Target, a YdhG-like domain-containing protein from Alphaproteobacteria: MSDKVDAYIAALDGWQADTARLLRQEIAAAGDLAEDFKWGHPIWSAGGAVCLFKSFKSHMTFAFWRGAQLTDLDPRLEPGGSFNMAAIKLTGPDQITSNEVGRLVAAAIALNREHGDPMKTARA

Starting minibinder: RREIRRILRELYRPIIEHPEAFEAYLFGSGDDEDEAPARRRIRRLFRRLRRLGVSPQEALRLLFDNDPELEEEAAQ

Computed backbone of the complex, before any changes:
């Protein structure tokens, strides 16, 4: 468990702190992931990059490197950037459940097992 | 190669200072006009890397794997 993620979450309040604690707990429970803090974001990896989140002033983002492949599990994942990444935007309490987090993370880990690290899987 | 590292170093500041603009580049989220200059700068720096033969995926990996010293320097 990362001390930087501890400090990051400790600085949050309200529904954002509650959501951050739920995300961290359920991500860790979904598999054997490494927890890091990079680019001002809590980040998790298992066989490659899996997910990250960040709290902003009025919303949070919960994003997956393989988000474009997870849209059937959660249509809130909206790909559109320069990668196959996609994020769920959360704007208030109780918008994501433990089951939803666990299902997404487990699927992302499985995709990494099948296809490798998404940051290495660009077509050569 | 020194130019690639220089551009990566230039990217760290807008990534840290403008996380919403960085996320807009990564997955298309983010709010809007307040971050438009930062979004354009991030997009431009990635484009410069691409012209030097570093794909966006490879560039993101280099930013992810780059040592913590660069991230700490940008945070100061």
């Amino acid at each position: 468990m990362s001390d930087k993620v501890d400090a990051y979450i400790a600085a949050l309040d309200g529904w954002q702190a509650d959501t951050a604690r739920l995300l961290r707990q359920e991500i860790a429970a979904a598999g054997d992931l490494a927890e890091d803090f990079k680019w001002g974001h809590p980040i998790w990896s298992a066989g490659g990059a899996v997910c990250l989140f960040k709290s902003f002033k009025s919303h949070m983002t919960f994003a997956f490197w393989r988000g474009a492949q997870l849209t059937d599990l959660d249509p809130r994942l909206e790909p559109g950037g320069s990668f196959n990444m996609a994020a769920i935007k959360l704007t208030g309490p109780d918008q994501i459940t433990s089951n939803e987090v666990g299902r997404l993370v487990a699927a992302a880990i499985a995709l990494n097992r099948e296809h490798g690290d998404p940051m290495k899987t660009a077509r050569a | 190669r020194r130019e690639i590292r220089r551009i990566l170093r230039e990217l760290y500041r807008p990534i840290i200072e403008h996380p919403e603009a960085f996320e807009a580049y990564l997955f298309g989220s983010g709010d809007d006009e307040d971050e438009a200059p930062a979004r354009r700068r991030i997009r431009r720096l990635f484009r410069r890397l691409r012209r030097l033969g570093v794909s966006p995926q490879e560039a993101l990996r280099l930013l992810f794997d780059n040592d913590p010293e660069l991230e700490e320097e940008a945070a100061q």

All structures and outcomes here are computed predictions, and no binding has been measured.

Round 1 tries P68D in the binder's helix 4, where Pro68 has no lasting contact with the target. The predicted outcome is essentially no change in affinity, so the starting design remains the current lead. Asp68 also stays off the target. Binder Asp67 gains a hydrogen bond to the backbone of target Trp39, and binder Glu71 a salt bridge to target Lys4, without evident benefit.

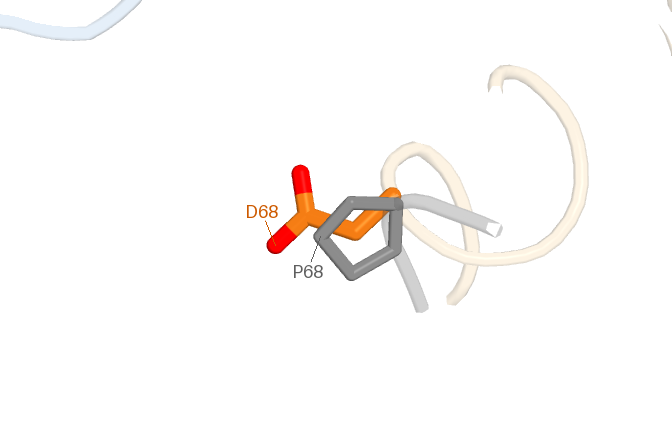
P68D, with the old side chain in gray and the new in orange; target residues, blue in other close-ups, are too distant to appear. Each close-up shows one of several predicted models, with close polar atoms joined by dashes; the text follows the consensus of the predictions, so the two can differ.

Round 2 makes D67N at the neighboring position, which also lacks a steady target partner. The computed affinity trails that of the current lead by a wide margin. Asn67 only grazes target Lys38, while binder Phe22 and Leu60 leave target Trp39 and binder Glu23 loses its hydrogen bond to target His41. This wider shift may matter more than the amide itself.

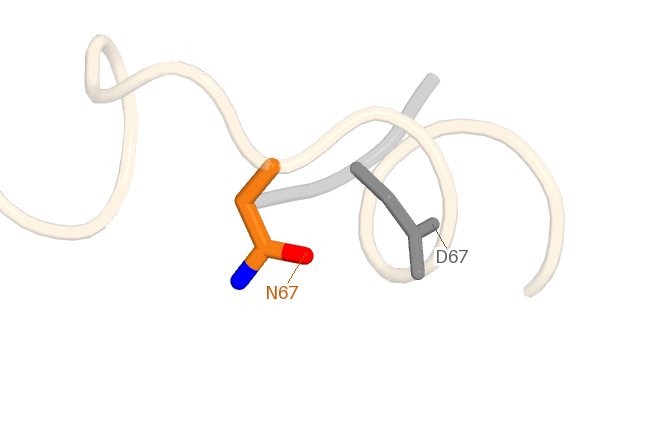
D67N, with no target residue near enough to draw.

Round 3 introduces F27S in helix 2, where Phe27 rests against target Ala63, Met85, Ala86 and Ala87. In this variant, the modelled association is far weaker than in the current lead. The binder can no longer be placed reliably, probably because a small, polar serine cannot cover this nonpolar patch.

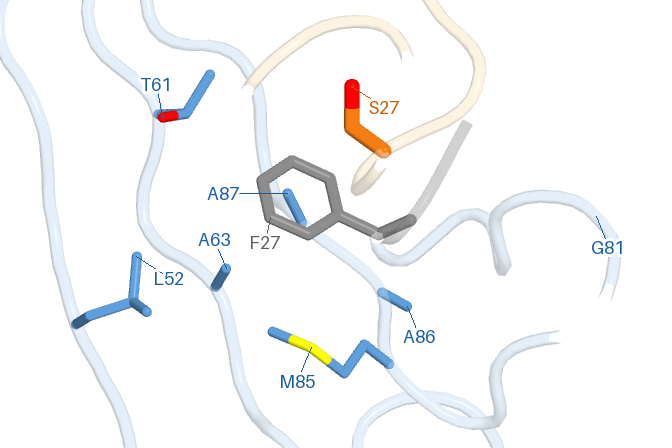
F27S beside target residues including Ala63, Met85, Ala86 and Ala87.

Round 4 combines A36R/Q57L/F64W. Ala36, in helix 3, is off the interface. In helix 4, Gln57 touches target Phe83 and Ala122, and Phe64 sits among target Lys38, Trp39, Ile43, Trp65 and Met119, with a backbone hydrogen bond to Lys38. The combination is predicted to make a tighter binder and becomes the current lead.

Arg36 makes no steady contact, Leu57 adds target Met119 and Thr121, and Trp64 keeps the old contacts while reaching target Ser45 and Ala49. The larger ring plausibly fills its site better, and leucine suits its nonpolar neighbors, but this round cannot separate their contributions.

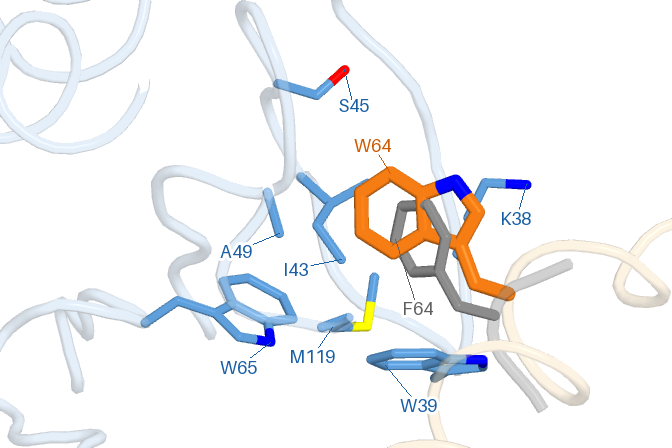
F64W among target Lys38, Trp39, Ile43, Ser45, Ala49, Trp65 and Met119.

Round 5 tries I16K/E20F/Y25S. Ile16, in helix 1, lies against target Trp39. In helix 2, Glu20 touches target Phe56, while Tyr25 meets target Ser82 and Phe83 and shares a backbone hydrogen bond with the serine. The binder is expected to hold on much more loosely than the current lead does. No dependable binding position emerges. Placing a charge beside target Trp39 and removing the tyrosine ring are both possible causes.

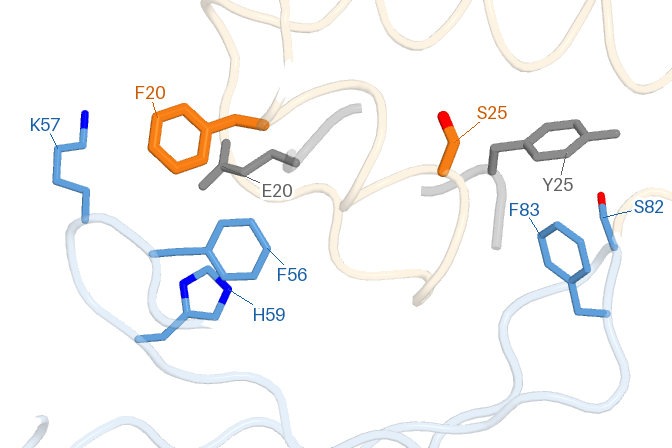
E20F and Y25S near target Phe56, Ser82 and Phe83.

Round 6 tests P19L/E20F/Y25S, repeating two of those mutations and replacing Pro19, which contacts target Lys54 and Phe56 from helix 2. The predicted verdict against the current lead is strongly unfavorable. Placement is again uncertain. The shared E20F/Y25S pair is a suspect, although it has not been tested alone.

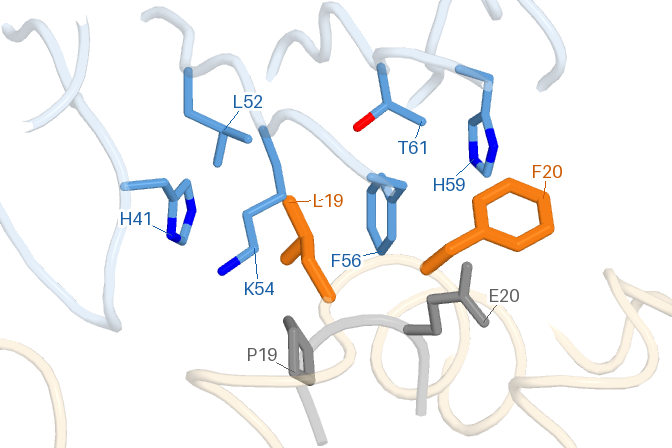
P19L and E20F near target His41, Lys54 and Phe56.

Round 7 makes L26A/L63M/W64Q. Leu26, in helix 2, touches target Phe83 and Met85. In helix 4, Leu63 leans on target Trp39 and Trp64 fills the site beside it. The predicted outcome is a large loss of affinity relative to the current lead. There is no trustworthy model of the complex, but stripping nonpolar bulk from both helices is a likely cause.

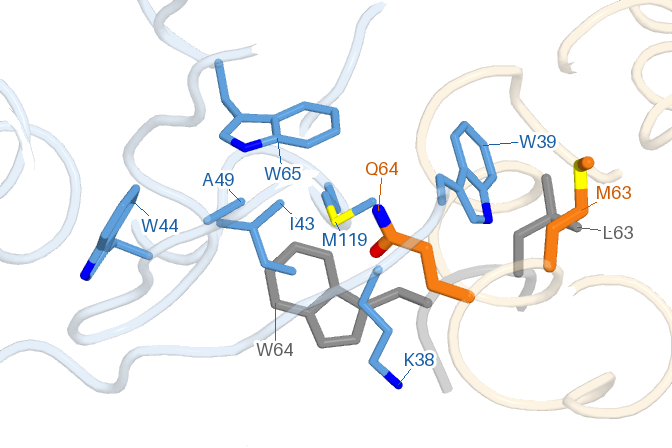
W64Q and L63M with target Lys38, Trp39, Ile43 and Trp65.

Round 8 introduces E23A/L57N/R61Q. Glu23, in helix 2, hydrogen-bonds to target His41 and Thr61. Leu57 meets target Phe83, Met119, Thr121 and Ala122, and Arg61, a turn along helix 4, lies against target Met119 and the like-charged Lys120. The computed affinity falls far below that of the current lead. Ala23 cannot form those hydrogen bonds, Asn57 retains only target Met119, and Gln61 just brushes target Asp117 and Met119. Any relief of charge repulsion seems outweighed by the lost contacts.

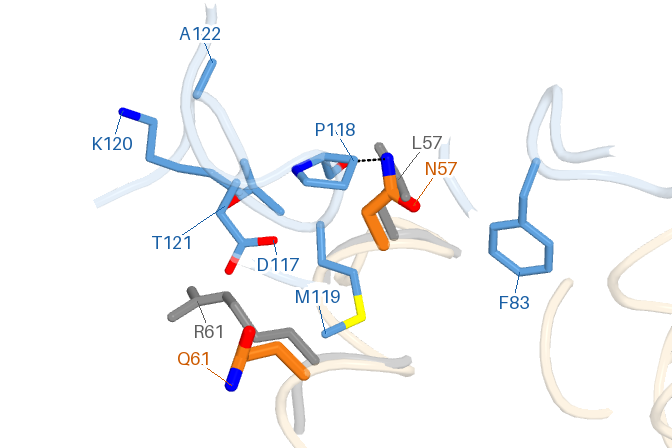
L57N and R61Q near target Phe83, Asp117, Met119 and Lys120.

Round 9 tries F22Y in helix 2, where Phe22 rests on target Trp39. Modelled binding in this variant is much weaker than in the current lead. The binder has no clear placement, which suggests that even an added hydroxyl is hard to accommodate here.

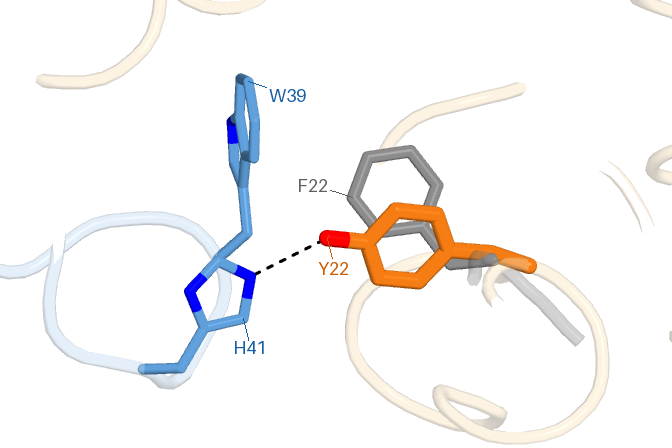
F22Y beside target Trp39 and His41.

Round 10 returns to P68D, now alongside A36R/Q57L/F64W, with Pro68 still off the interface. The mutation is predicted to tighten binding and joins the current lead. Asp68 has no steady partner, although binder Phe27 regains contact with target Ala86. The contacts do not readily explain the gain, but the contrast with round 1 suggests that the surrounding sequence matters.

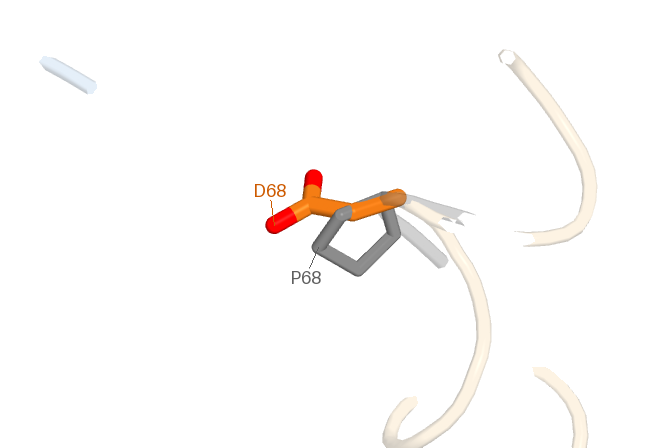
P68D, with no target residue within drawing distance.

Round 11 makes F22D, replacing the ring that lies against target Trp39. The binder is expected to grip far more loosely than the current lead does. Its position on the target is unresolved. Together with F22Y, this points to a need for a nonpolar side chain here.

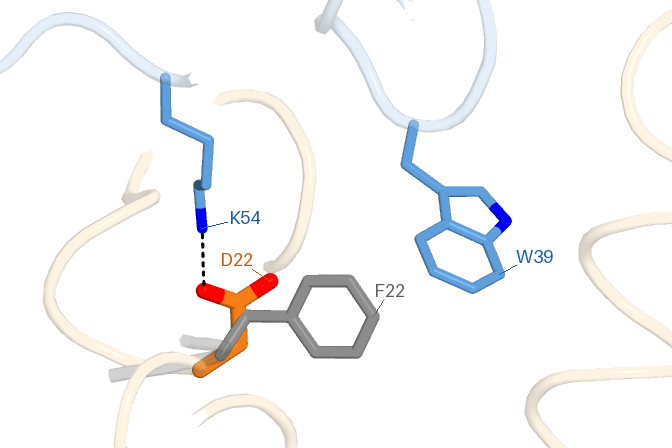
F22D beside target Trp39 and Lys54.

Round 12 combines G30D/R39H/D67N. Gly30, in a loop, and Arg39, in helix 3, have no steady target partners. In the current lead, Asp67 touches target Lys38 and hydrogen-bonds to the backbone of target Trp39. The computed verdict is about neutral, and the mutations are not kept. Asp30 and His39 stay off the target, while Asn67 preserves both interactions, so these apparently do not require a negative charge.

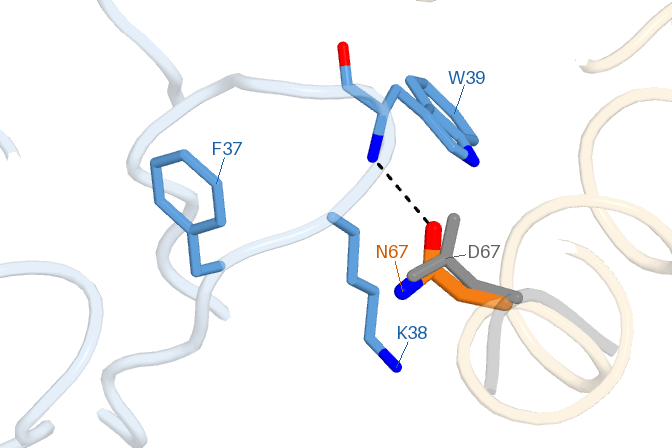
D67N next to target Phe37, Lys38 and Trp39.

Round 13 tests D31P/R39H/D67N, moving the loop mutation to Asp31, which also has no lasting target contact. The predicted outcome is a gain of affinity, and all three mutations enter the current lead. Pro31 and His39 remain off the interface, and Asn67 again keeps the aspartate's contacts. Binder Phe27 gains a backbone-to-backbone hydrogen bond with target Gly80, while binder Tyr25 lets go of target Ser82. Comparison with round 12 suggests that proline helps, perhaps by restricting the loop, though the absence of G30D could also contribute.

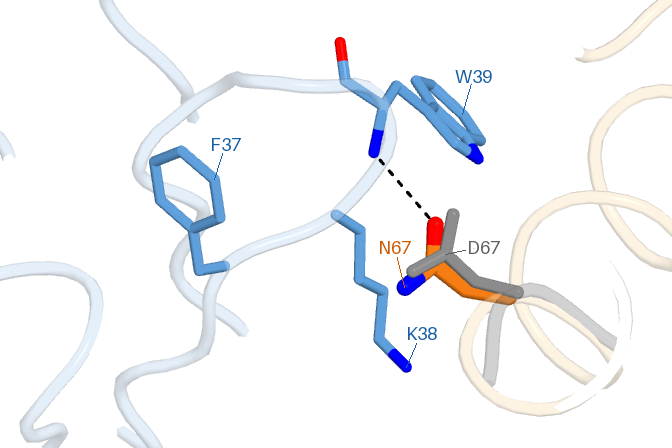
D67N with target Phe37, Lys38 and Trp39 alongside.

Round 14 introduces W64I at the tryptophan that spans target Lys38, Trp39, Ile43, Ser45, Ala49, Trp65 and Met119. The modelled affinity lags far behind that of the current lead. Ile64 reaches only target Lys38, Trp65 and Met119 and loses the backbone hydrogen bond, and helix 2 sheds contacts too. A short, branched side chain probably leaves the site underfilled.

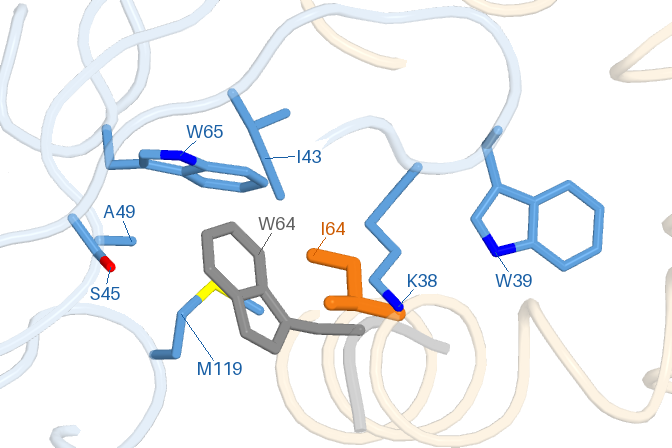
W64I among target residues including Lys38, Trp39, Trp65 and Met119.

Round 15 tries W64Y at the same tryptophan. Predicted binding in this variant is weaker than in the current lead, though the drop is smaller than with isoleucine. Tyr64 keeps the backbone hydrogen bond and most contacts but misses target Ser45 and Ala49. These single mutations support a role for tryptophan itself, with a smaller aromatic ring apparently only a partial substitute.

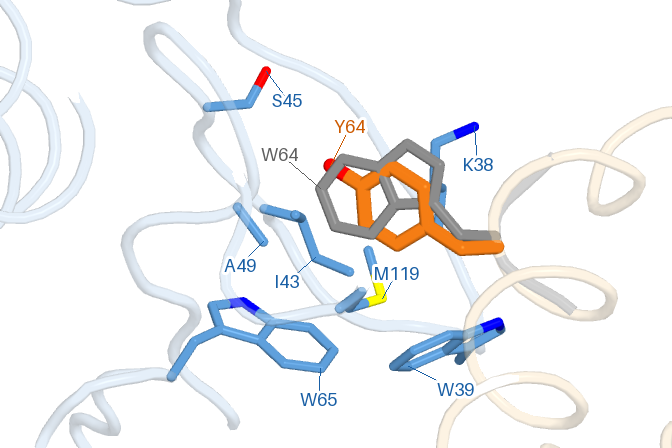
W64Y among target residues including Ile43, Ser45, Ala49 and Trp65.

Round 16 makes Y25V/L60V/W64F. Tyr25 touches target Phe83, Leu60 in helix 4 bridges target Trp39 and Phe83, and Trp64 extends to target Ser45 and Ala49. The model makes this a much looser binder than the current lead. Val60 keeps both partners, but Val25 only skims target Phe83, and Phe64 loses target Ser45, Ala49 and Trp65. Shrinking three side chains together likely leaves the interface poorly packed.

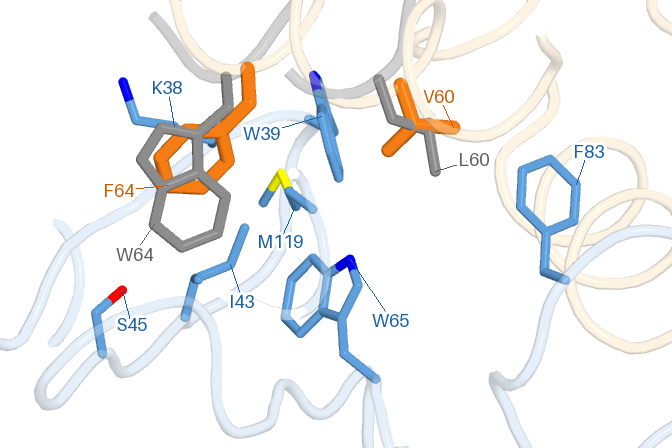
W64F and L60V near target Trp39, Ile43, Trp65 and Phe83.

Round 17 combines F22Y/F27Y/G28D. Phe22 rests on target Trp39, Phe27 covers target Ala63, Met85 and Ala87, and the loop residue Gly28 grazes target Gly80 and Gly81. The binder is predicted to hold on far more loosely than the current lead, which stays unchanged.

Tyr22 loses steady target contact. Asp28 touches target Gly80, and Tyr27 still covers its patch but lacks the backbone hydrogen bond to that glycine. Binder Glu23 also loses its bond to target His41. Given round 9, F22Y could account for the decline, so the other two mutations cannot be judged.

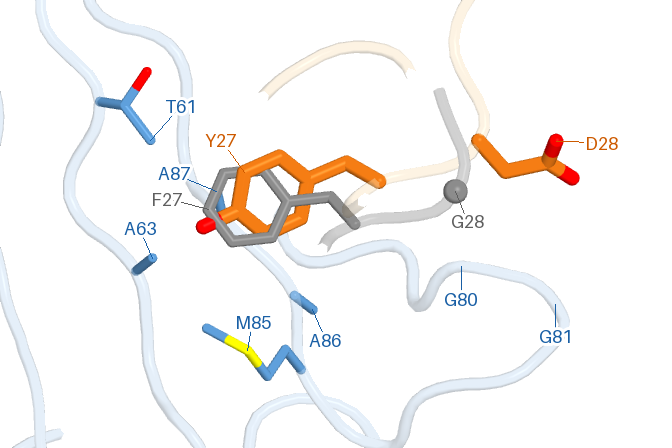
F27Y and G28D near target Ala63, Gly80, Gly81 and Met85.

The best design overall comes from round 13. It carries D31P/A36R/R39H/Q57L/F64W/D67N/P68D, has a confidently modelled interface, and is predicted to bind far better than the starting design.

Final sequence: RREIRRILRELYRPIIEHPEAFEAYLFGSGPDEDERPAHRRIRRLFRRLRRLGVSPLEALRLLWDNNDELEEEAAQ

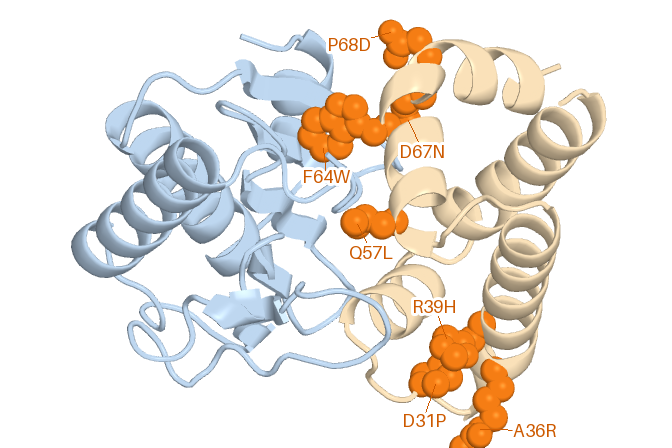
The final complex, with the target in pale blue, the binder in pale orange and side chains that differ from the start as orange spheres.

The predictions favor a binder that covers this target's aromatic and nonpolar surfaces with bulky side chains. The clearest preferences are tryptophan at binder position 64, reaching target Ser45 and Ala49, phenylalanine at 22 against target Trp39, and phenylalanine at 27 over target Ala63, Met85 and Ala87. Binder Ile15, Ile16, Leu60 and Leu63 complete the cover of target Trp39, while binder Tyr25, Leu26, Pro56 and Leu57 gather around target Phe83, though none of these is tested singly.

The favored design also keeps polar links from binder Glu23 to target His41 and Thr61, from binder Asn67 to the backbone of target Trp39, and from binder Glu71 to target Lys4. Binder Asp68 and possibly Pro31 appear to help indirectly, and the effects at 67 and 68 depend on the rest of the sequence. The predictions disfavor polar groups at binder position 22, a small polar residue at 27, smaller replacements for Trp64, and trimming several interface side chains at once.